Stepwise substitutions in a minibinder against a DUF5666 domain-containing protein

The target was a DUF5666 domain-containing protein from Hyphomicrobiales.

Target sequence: MTRHVLAALAALTAVAAATPSQAADRVRRECDASGVADISMSARWEKRGDRRKFSTEFEAAPGGAFSEGDRIVIRVEGVNVGGVRLETVLGGDLVGDLNLDTRPQEDAKPFPSDFPAVGRGARVEVLRRGEAVLSCKLR

Starting binder sequence: MSEEEKFERFLETVYYRRLKRAYFRENGLDADDLDYGGEERERVLREFLALNRDLFREYLAALA

Predicted structure:
């Protein structure tokens, strides 16, 4: 994530008047990881009724082992759930986002049929060339 | 390329989509879940869309 993205997010986080959360109908789990050579990931899982969403965001600093166009694969509980190619964004970072949704819109994709059940502690991994480079467990 | 074409391309970037997702998350919403949030979602969307031109100008300035 570039510094300008982070600064814009901070500037845009005006406090809305809080309403009571609808969280009782939503299950949300997430995890983050960082690694050597300035790489990082975040993963998010959400279930609300029949709607499921899963996303993974990966970043790598330029000049390391990653290049534009490299493919990463996301693995959940040992199952390959999709891949994405890295793109260079503002500031030179390489990013790749996988977005899965039971009702895909925009750049989201449908879930693969073998997507595993997700509970607390589900392991999410980012792979490059078959090797896990980052891993975290959904909380 | 015209400025408007550059603006339309900006709205398709991973950079922009990440900003939108982060903004919605900070408000307890999901940018891609159109069926959740009701009036609060509509307000948050309107607020974010009103920032598009400013975000685009910052993006262009950072590329210079």
């Amino acid at each position: 994530m570039t510094r300008h993205v982070l600064a814009a997010l901070a500037a845009l986080t005006a406090v809305a008047a809080a309403t009571p959360s609808q969280a009782a109908d939503r299950v949300r789990r997430e995890c983050d990881a960082s690694g050597v050579a300035d790489i990082s990931m975040s993963a998010r899982w959400e279930k609300r009724g029949d709607r499921r969403k899963f996303s993974t965001e990966f970043e790598a600093a330029p000049g390391g082992a990653f290049s534009e166009g490299d493919r990463i694969v996301i693995r959940v509980e040992g199952v390959n759930v999709g891949g994405v190619r890295l793109e260079t964004v503002l500031g030179g970072d390489l990013v790749g986002d996988l977005n899965l949704d039971t009702r895909p819109q925009e750049d989201a994709k449908p879930f693969p049929s073998d997507f595993p059940a997700v509970g607390r502690g589900a392991r999410v991994e980012v792979l490059r060339r078959g090797e896990a480079v980052l891993s975290c467990k959904l909380r | 390329m015209s400025e408007e074409e550059k603006f339309e391309r900006f709205l398709e970037t991973v950079y922009y989509r990440r900003l939108k997702r982060a903004y919605f998350r900070e408000n307890g919403l999901d940018a891609d879940d159109l069926d959740y949030g009701g009036e609060e979602r509509e307000r948050v969307l309107r607020e974010f869309l009103a920032l598009n031109r400013d975000l685009f100008r910052e993006y262009l300035a950072a590329l210079a």

All structures and binding effects described here came from computational prediction, and none was measured.

Step 1 introduced R21V+F48L. Binder Arg21, in the second helix, had formed salt bridges with target Asp97 and Asp107, while Phe48, in the third helix, had no consistent partner. Predicted binding was impaired. The variant could not be placed reliably on the target. Valine cannot pair with carboxylates, although Leu48 may also have disturbed the binder's fold.

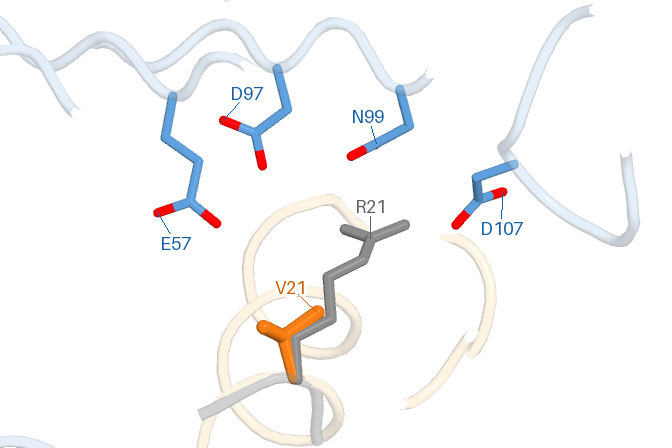
R21V beside target Glu57, Asp97, Asn99 and Asp107, with the old side chain in gray, the new one in orange and target residues in blue. The close-ups each come from a single predicted structure, whose polar contacts are dashed; the description keeps to bonds found in a majority of the models.

Step 2 made R21N+D35W, replacing the same arginine and binder Asp35, a loop residue paired with target Arg103. The binder was now expected to bind less readily, and its position was uncertain. Both new side chains were neutral, so lost charge pairing at either site could have been responsible.

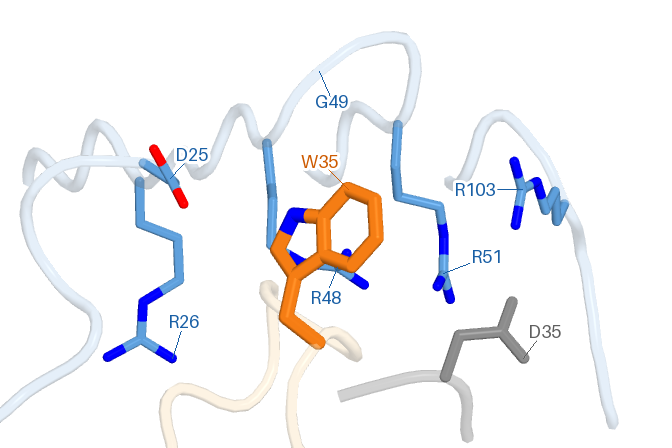
D35W overlaid on the parent pose, near target Arg48, Arg51 and Arg103.

Step 3 combined L19I+D33T. Binder Leu19 had rested against target Val5 and Leu9, and Asp33 had formed salt bridges with target Arg48 and Arg51 while lying near the like-charged Glu46. Relative to the parent sequence, the pair reduced modelled binding. No dependable complex emerged. Threonine gave up the charge that suited the arginines, and β-branched isoleucine may have fitted the helix less well.

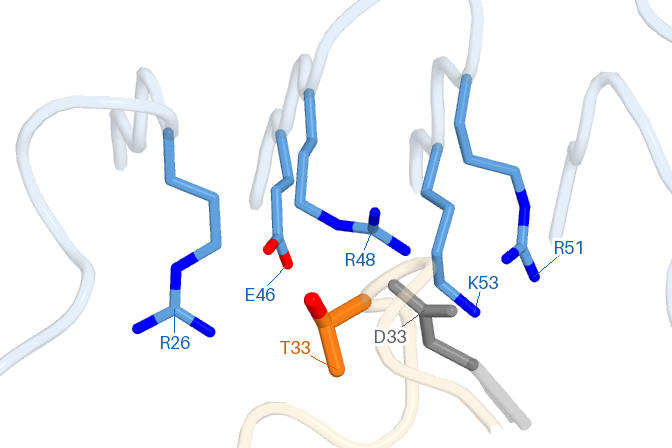
D33T overlaid on the parent pose, near target Glu46, Arg48, Arg51 and Lys53.

Step 4 tested Y15I+Y59L. Both binder tyrosines had touched target Leu90, and Tyr15 had also reached Val5. Computed binding was weaker, with no well-defined arrangement of the chains. Shrinking both residues may have left Leu90 poorly covered, but neither could be blamed individually.

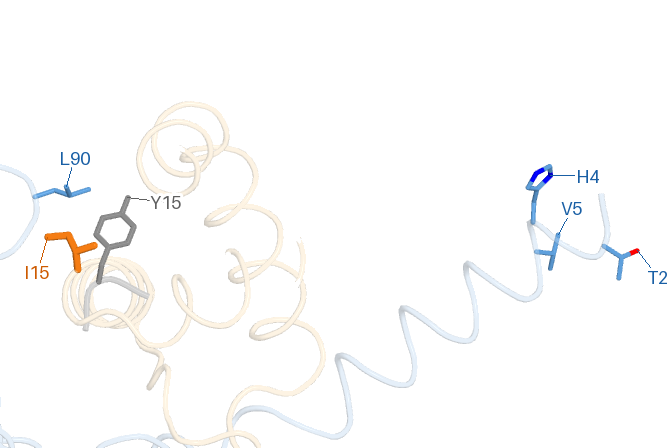
Y15I with target Thr2, His4, Val5 and Leu90.

Step 5 introduced R25A+D32S. Binder Arg25 had paired with target Glu57 and lain against the like-charged Arg44. Binder Asp32 had paired with target Lys53 and hydrogen-bonded through its backbone to Arg51. The variant was predicted to bind less readily and could not be positioned with confidence. Any relief of repulsion from Arg44 apparently failed to offset what the substitutions removed.

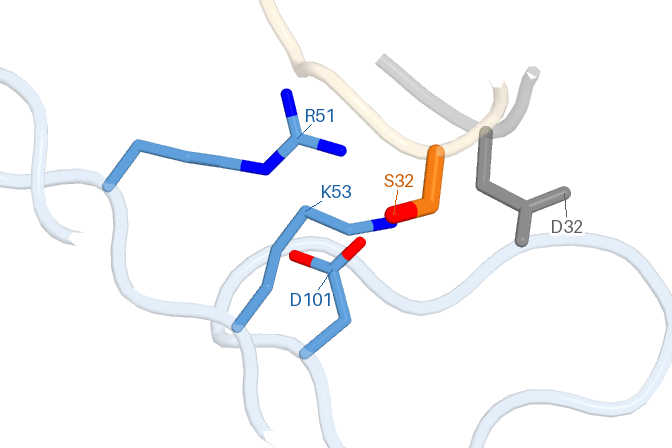
D32S overlaid on the parent pose, near target Arg51, Lys53 and Asp101.

Step 6 made V14R+Y36W. Binder Val14 had contacted target Glu87 and Val95, and Tyr36 had lain against target Gln22, Arg26 and Arg48. The change lowered predicted binding, leaving the binding mode unresolved. Both replacements were larger and may have crowded their sites, and tryptophan also lacked tyrosine's hydroxyl.

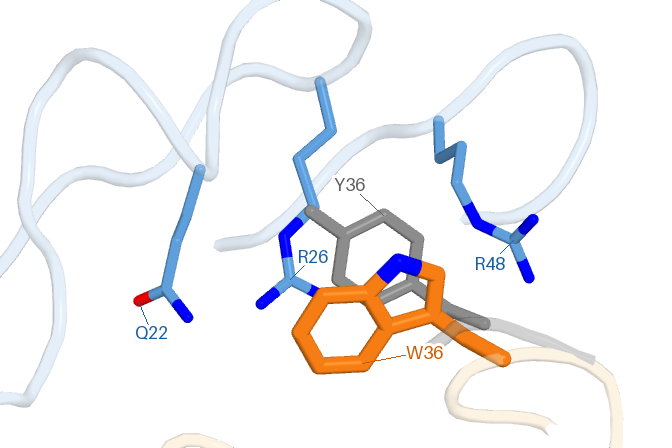
Y36W with target Gln22, Arg26 and Arg48.

Step 7 combined L51F+L63V in the binder's third helix, where Leu51 had touched target Leu12 and Leu63 had touched target Leu90. Modelled binding was essentially unchanged, and the parent sequence was kept. Neither new residue held a consistent contact. The binder shifted, its Tyr15 leaving target Val5 and its Leu19 leaving Val5 and Leu9, which suggested that these hydrophobic contacts contributed little.

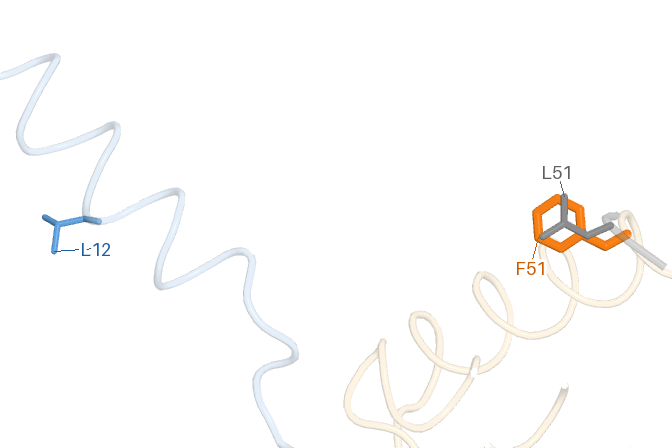
L51F with target Leu12.

Step 8 tested R25M+L34H. Binder Arg25 had lain by target Arg44 and Glu57, and Leu34 against target Gln105. The binder was expected to engage the target less readily, and no reliable placement was found. Methionine preserved much of arginine's length but not its charge, so the Glu57 salt bridge may have mattered, though His34 remained an alternative cause.

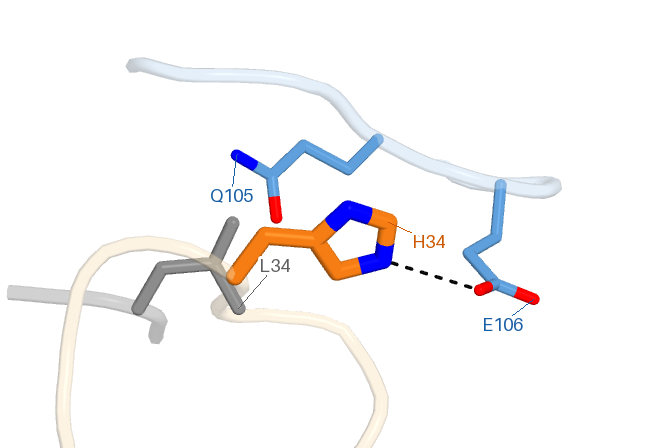
L34H with target Gln105 and Glu106.

Step 9 introduced R17S+D35E. Binder Arg17 had touched target Asp107, and Asp35 had paired with target Arg103. Computed binding fell relative to the parent sequence, and the geometry of the complex was uncertain. Serine was probably too short to reach Asp107, while glutamate kept the negative charge but may have misplaced it.

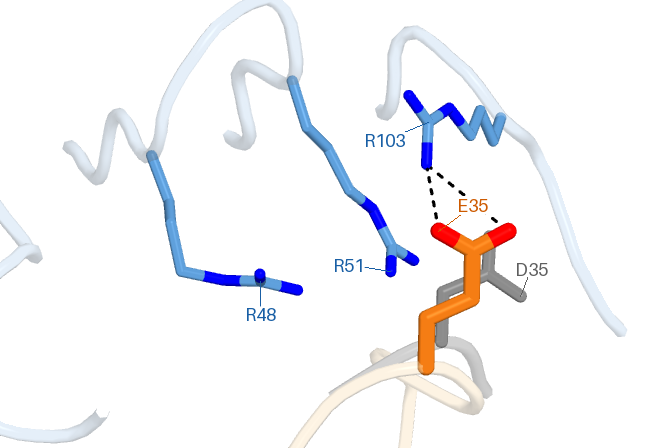
D35E with target Arg48, Arg51 and Arg103.

Step 10 made R17K+D32N. Binder Arg17 had contacted target Asp107, and Asp32 had engaged target Arg51 and Lys53. Predicted binding was greatly improved, and this variant became the parent sequence. Lys17 still touched Asp107, whereas Asn32 changed partners, settling against target Glu106, Asp107 and Ala108 and hydrogen-bonding to the Asp107 backbone. Binder Arg21 gained a salt bridge with target Glu57, and Asp33 came against Lys53. Binder Asp30 approached the like-charged target Asp101, and the contacts with target Val5 and Leu9 disappeared. A neutral amide, able to donate a hydrogen bond, plausibly suited this acidic target loop better than a carboxylate, although the two substitutions were not separated.

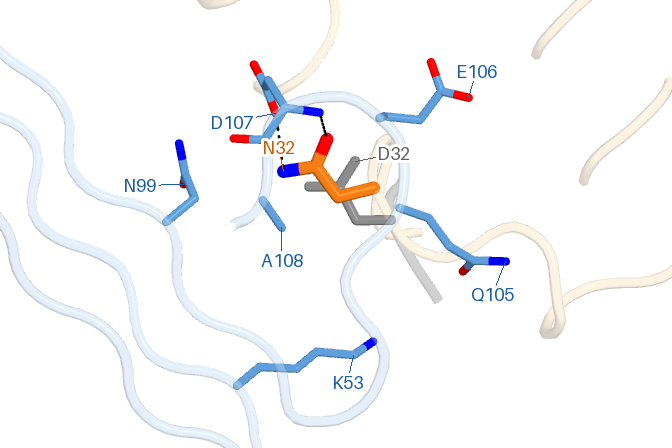
D32N with target Lys53, Gln105, Glu106, Asp107 and Ala108.

Step 11 combined Y15F+N32T. Binder Tyr15 had been lying against target Val89 and Leu90, and Asn32 against Glu106 to Ala108. The variant was predicted to bind far less readily. Phe15 kept only Leu90, and Thr32 turned to hydrogen-bond with target Arg51 and Lys53. The binder shifted, and its Lys17 lost target Asp107. Threonine was probably unable to reproduce the amide's hold on the acidic loop.

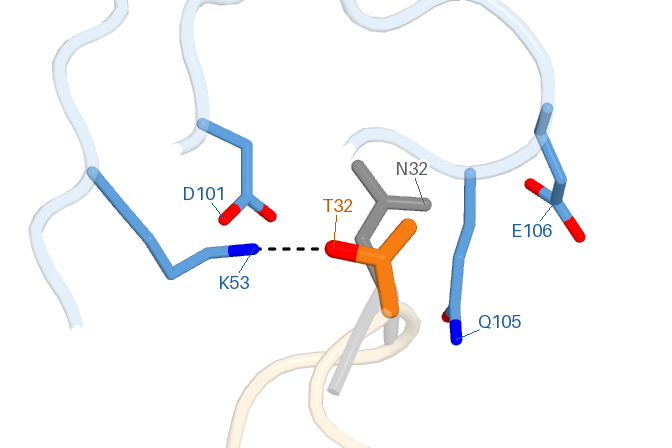
N32T with target Lys53, Asp101, Gln105 and Glu106, the parent binder overlaid on the new pose.

Step 12 tested R21S+N32T. Binder Arg21 had paired with target Glu57, Asp97 and Asp107 and touched Asn99, while Asn32 had held the Asp107 backbone. The substitutions sharply reduced modelled binding. Ser21 had no lasting partner, and Thr32 again bonded to target Lys53. In the shifted complex, binder Asp33 lost its salt bridge to Lys53 and Leu34 left target Glu106. Both sites had given up their hold on the acidic surface, so each probably contributed.

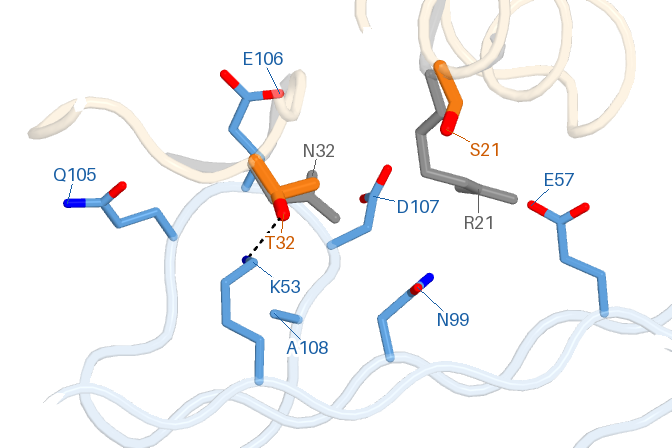
R21S+N32T with target Lys53, Glu57, Asn99 and Gln105 to Ala108.

Step 13 introduced R18I+D33W. Binder Arg18 had paired with target Glu59 and Asp97, hydrogen-bonded to the Phe58 backbone and touched Val95. Binder Asp33 had paired with target Arg51 and Lys53. Computed binding was severely impaired, and no trustworthy complex was obtained. Hydrophobic residues at both sites presumably left the target's charges uncompensated.

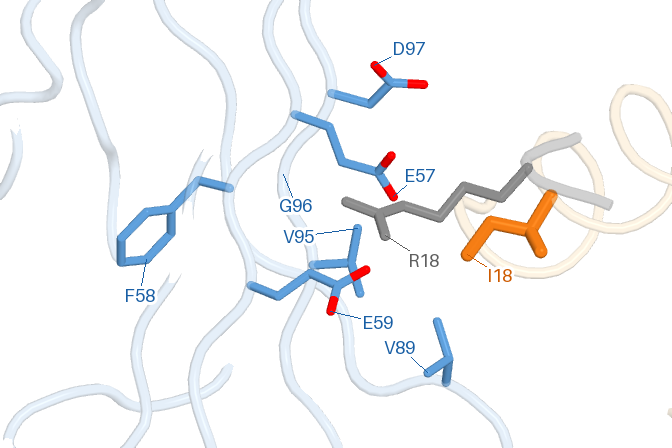
R18I with target Glu57, Phe58, Glu59, Val95 and Asp97.

Step 14 made K17N+R18L, replacing the binder lysine beside target Asp107 and the arginine spanning target Glu59 and Asp97. The binder was expected to bind much less readily and had no settled position. Leucine might have covered target Val95, but like isoleucine it offered no charge or side-chain hydrogen bond. Asn17 further reduced the positive charge facing this acidic surface.

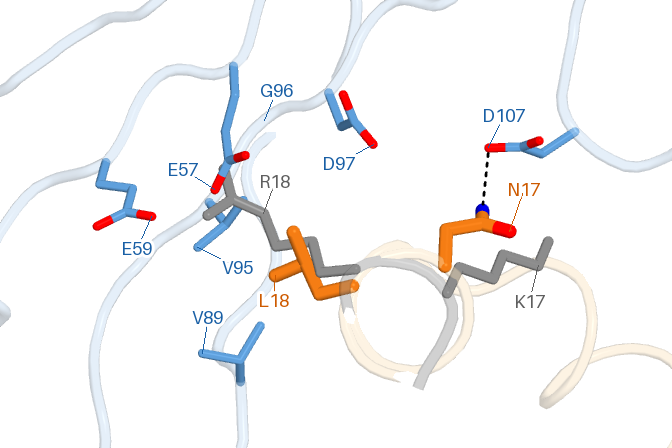
K17N+R18L with target Glu59, Val95, Asp97 and Asp107.

Step 15 combined E12A+N32D. Binder Glu12, in the first helix, had no consistent target contact, and Asn32 had lain against target Glu106 to Ala108. Predicted binding dropped steeply. Ala12 likewise had no partner, while Asp32 returned to its backbone hydrogen bond with target Arg51. The binder shifted, and its Arg21 lost target Glu57. Because Lys17 was still present, this pointed to Asn32 as the main source of the gain in step 10, provided that Ala12 was harmless.

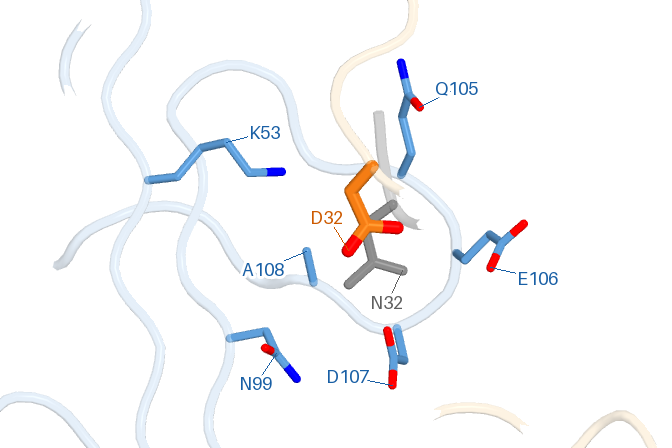
N32D with target Lys53, Gln105, Glu106, Asp107 and Ala108.

Step 16 tested Y15F+R21A. Binder Tyr15 had touched target Val89 and Leu90, and Arg21 had paired with target Glu57, Asp97 and Asp107. Modelled binding was weaker. Phe15 preserved the tyrosine's contacts and binder Leu19 regained target Leu9, but Ala21 engaged nothing consistently. The missing arginine was therefore the likelier cause. The decline was smaller than in steps 11 and 12, where Asn32 had been replaced.

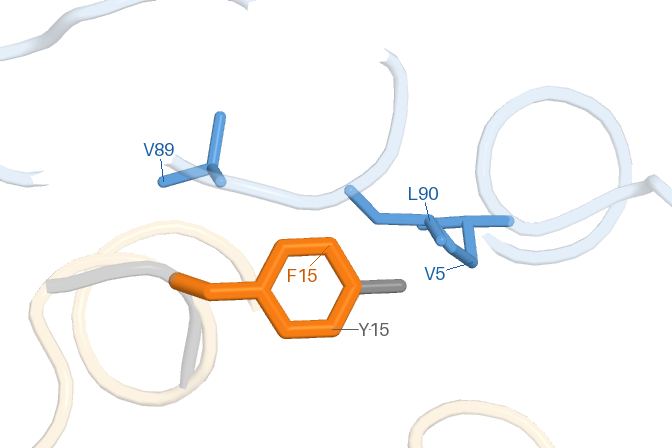
Y15F with target Val5, Val89 and Leu90, the parent binder overlaid on the new pose.

Step 17 introduced Y15N+E58I. Binder Tyr15 had rested against target Val89 and Leu90, while Glu58, in the third helix, had no regular partner. The variant was predicted to bind more readily and became the parent sequence. Asn15 retained Val89 and hydrogen-bonded to the Leu90 backbone, whereas Ile58 only grazed target Ala8. Binder Arg18 came against target Glu59, Leu19 regained Leu9, and Asp33 moved near the like-charged Glu46. The new hydrogen bond, unavailable to isoleucine or phenylalanine, was a plausible explanation, but a contribution from Ile58 could not be excluded.

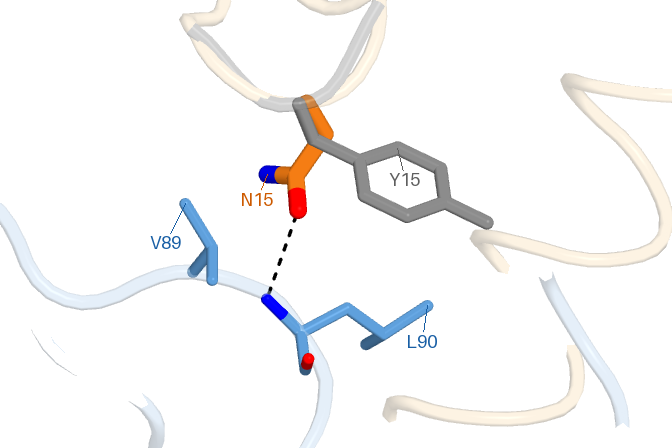
Y15N with target Val89 and Leu90, the parent binder overlaid on the new pose.

The best design carried Y15N+R17K+D32N+E58I. Its interface was modelled with confidence, and its predicted binding was far better than that of the starting binder.

Final binder sequence: MSEEEKFERFLETVNYKRLKRAYFRENGLDANDLDYGGEERERVLREFLALNRDLFRIYLAALA

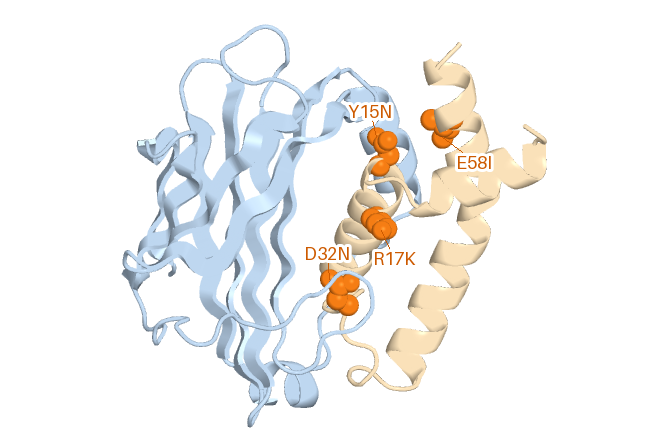
The final complex, with the target in pale blue, the binder in pale orange and side chains that differ from the start as orange spheres.

Overall, the predictions favored a binder that matched the target's charged patches, although paired substitutions made each assignment an inference. The acidic surface of target Glu57, Glu59, Asp97 and Asp107 called for long, positive side chains, supplied by binder Lys17, Arg18, Arg21 and Arg25. The basic patch of target Arg48, Arg51, Lys53 and Arg103 was suited by aspartates at binder positions 30, 33 and 35, with Tyr36 lying against target Gln22, Arg26 and Arg48. Small neutral amides were favored where target backbone was within reach, most clearly binder Asn32 at Asp107 and more tentatively Asn15 at Leu90. Binder Val14 and Tyr59 provided nonpolar cover for target Val89, Val95 and Leu90, while the contacts of binder Leu19, Leu51 and Leu63 appeared less important. The predictions argued against aspartate or threonine at binder position 32, uncharged replacements at positions 17, 18, 21, 25 and 33, and tryptophan in the binder's loop.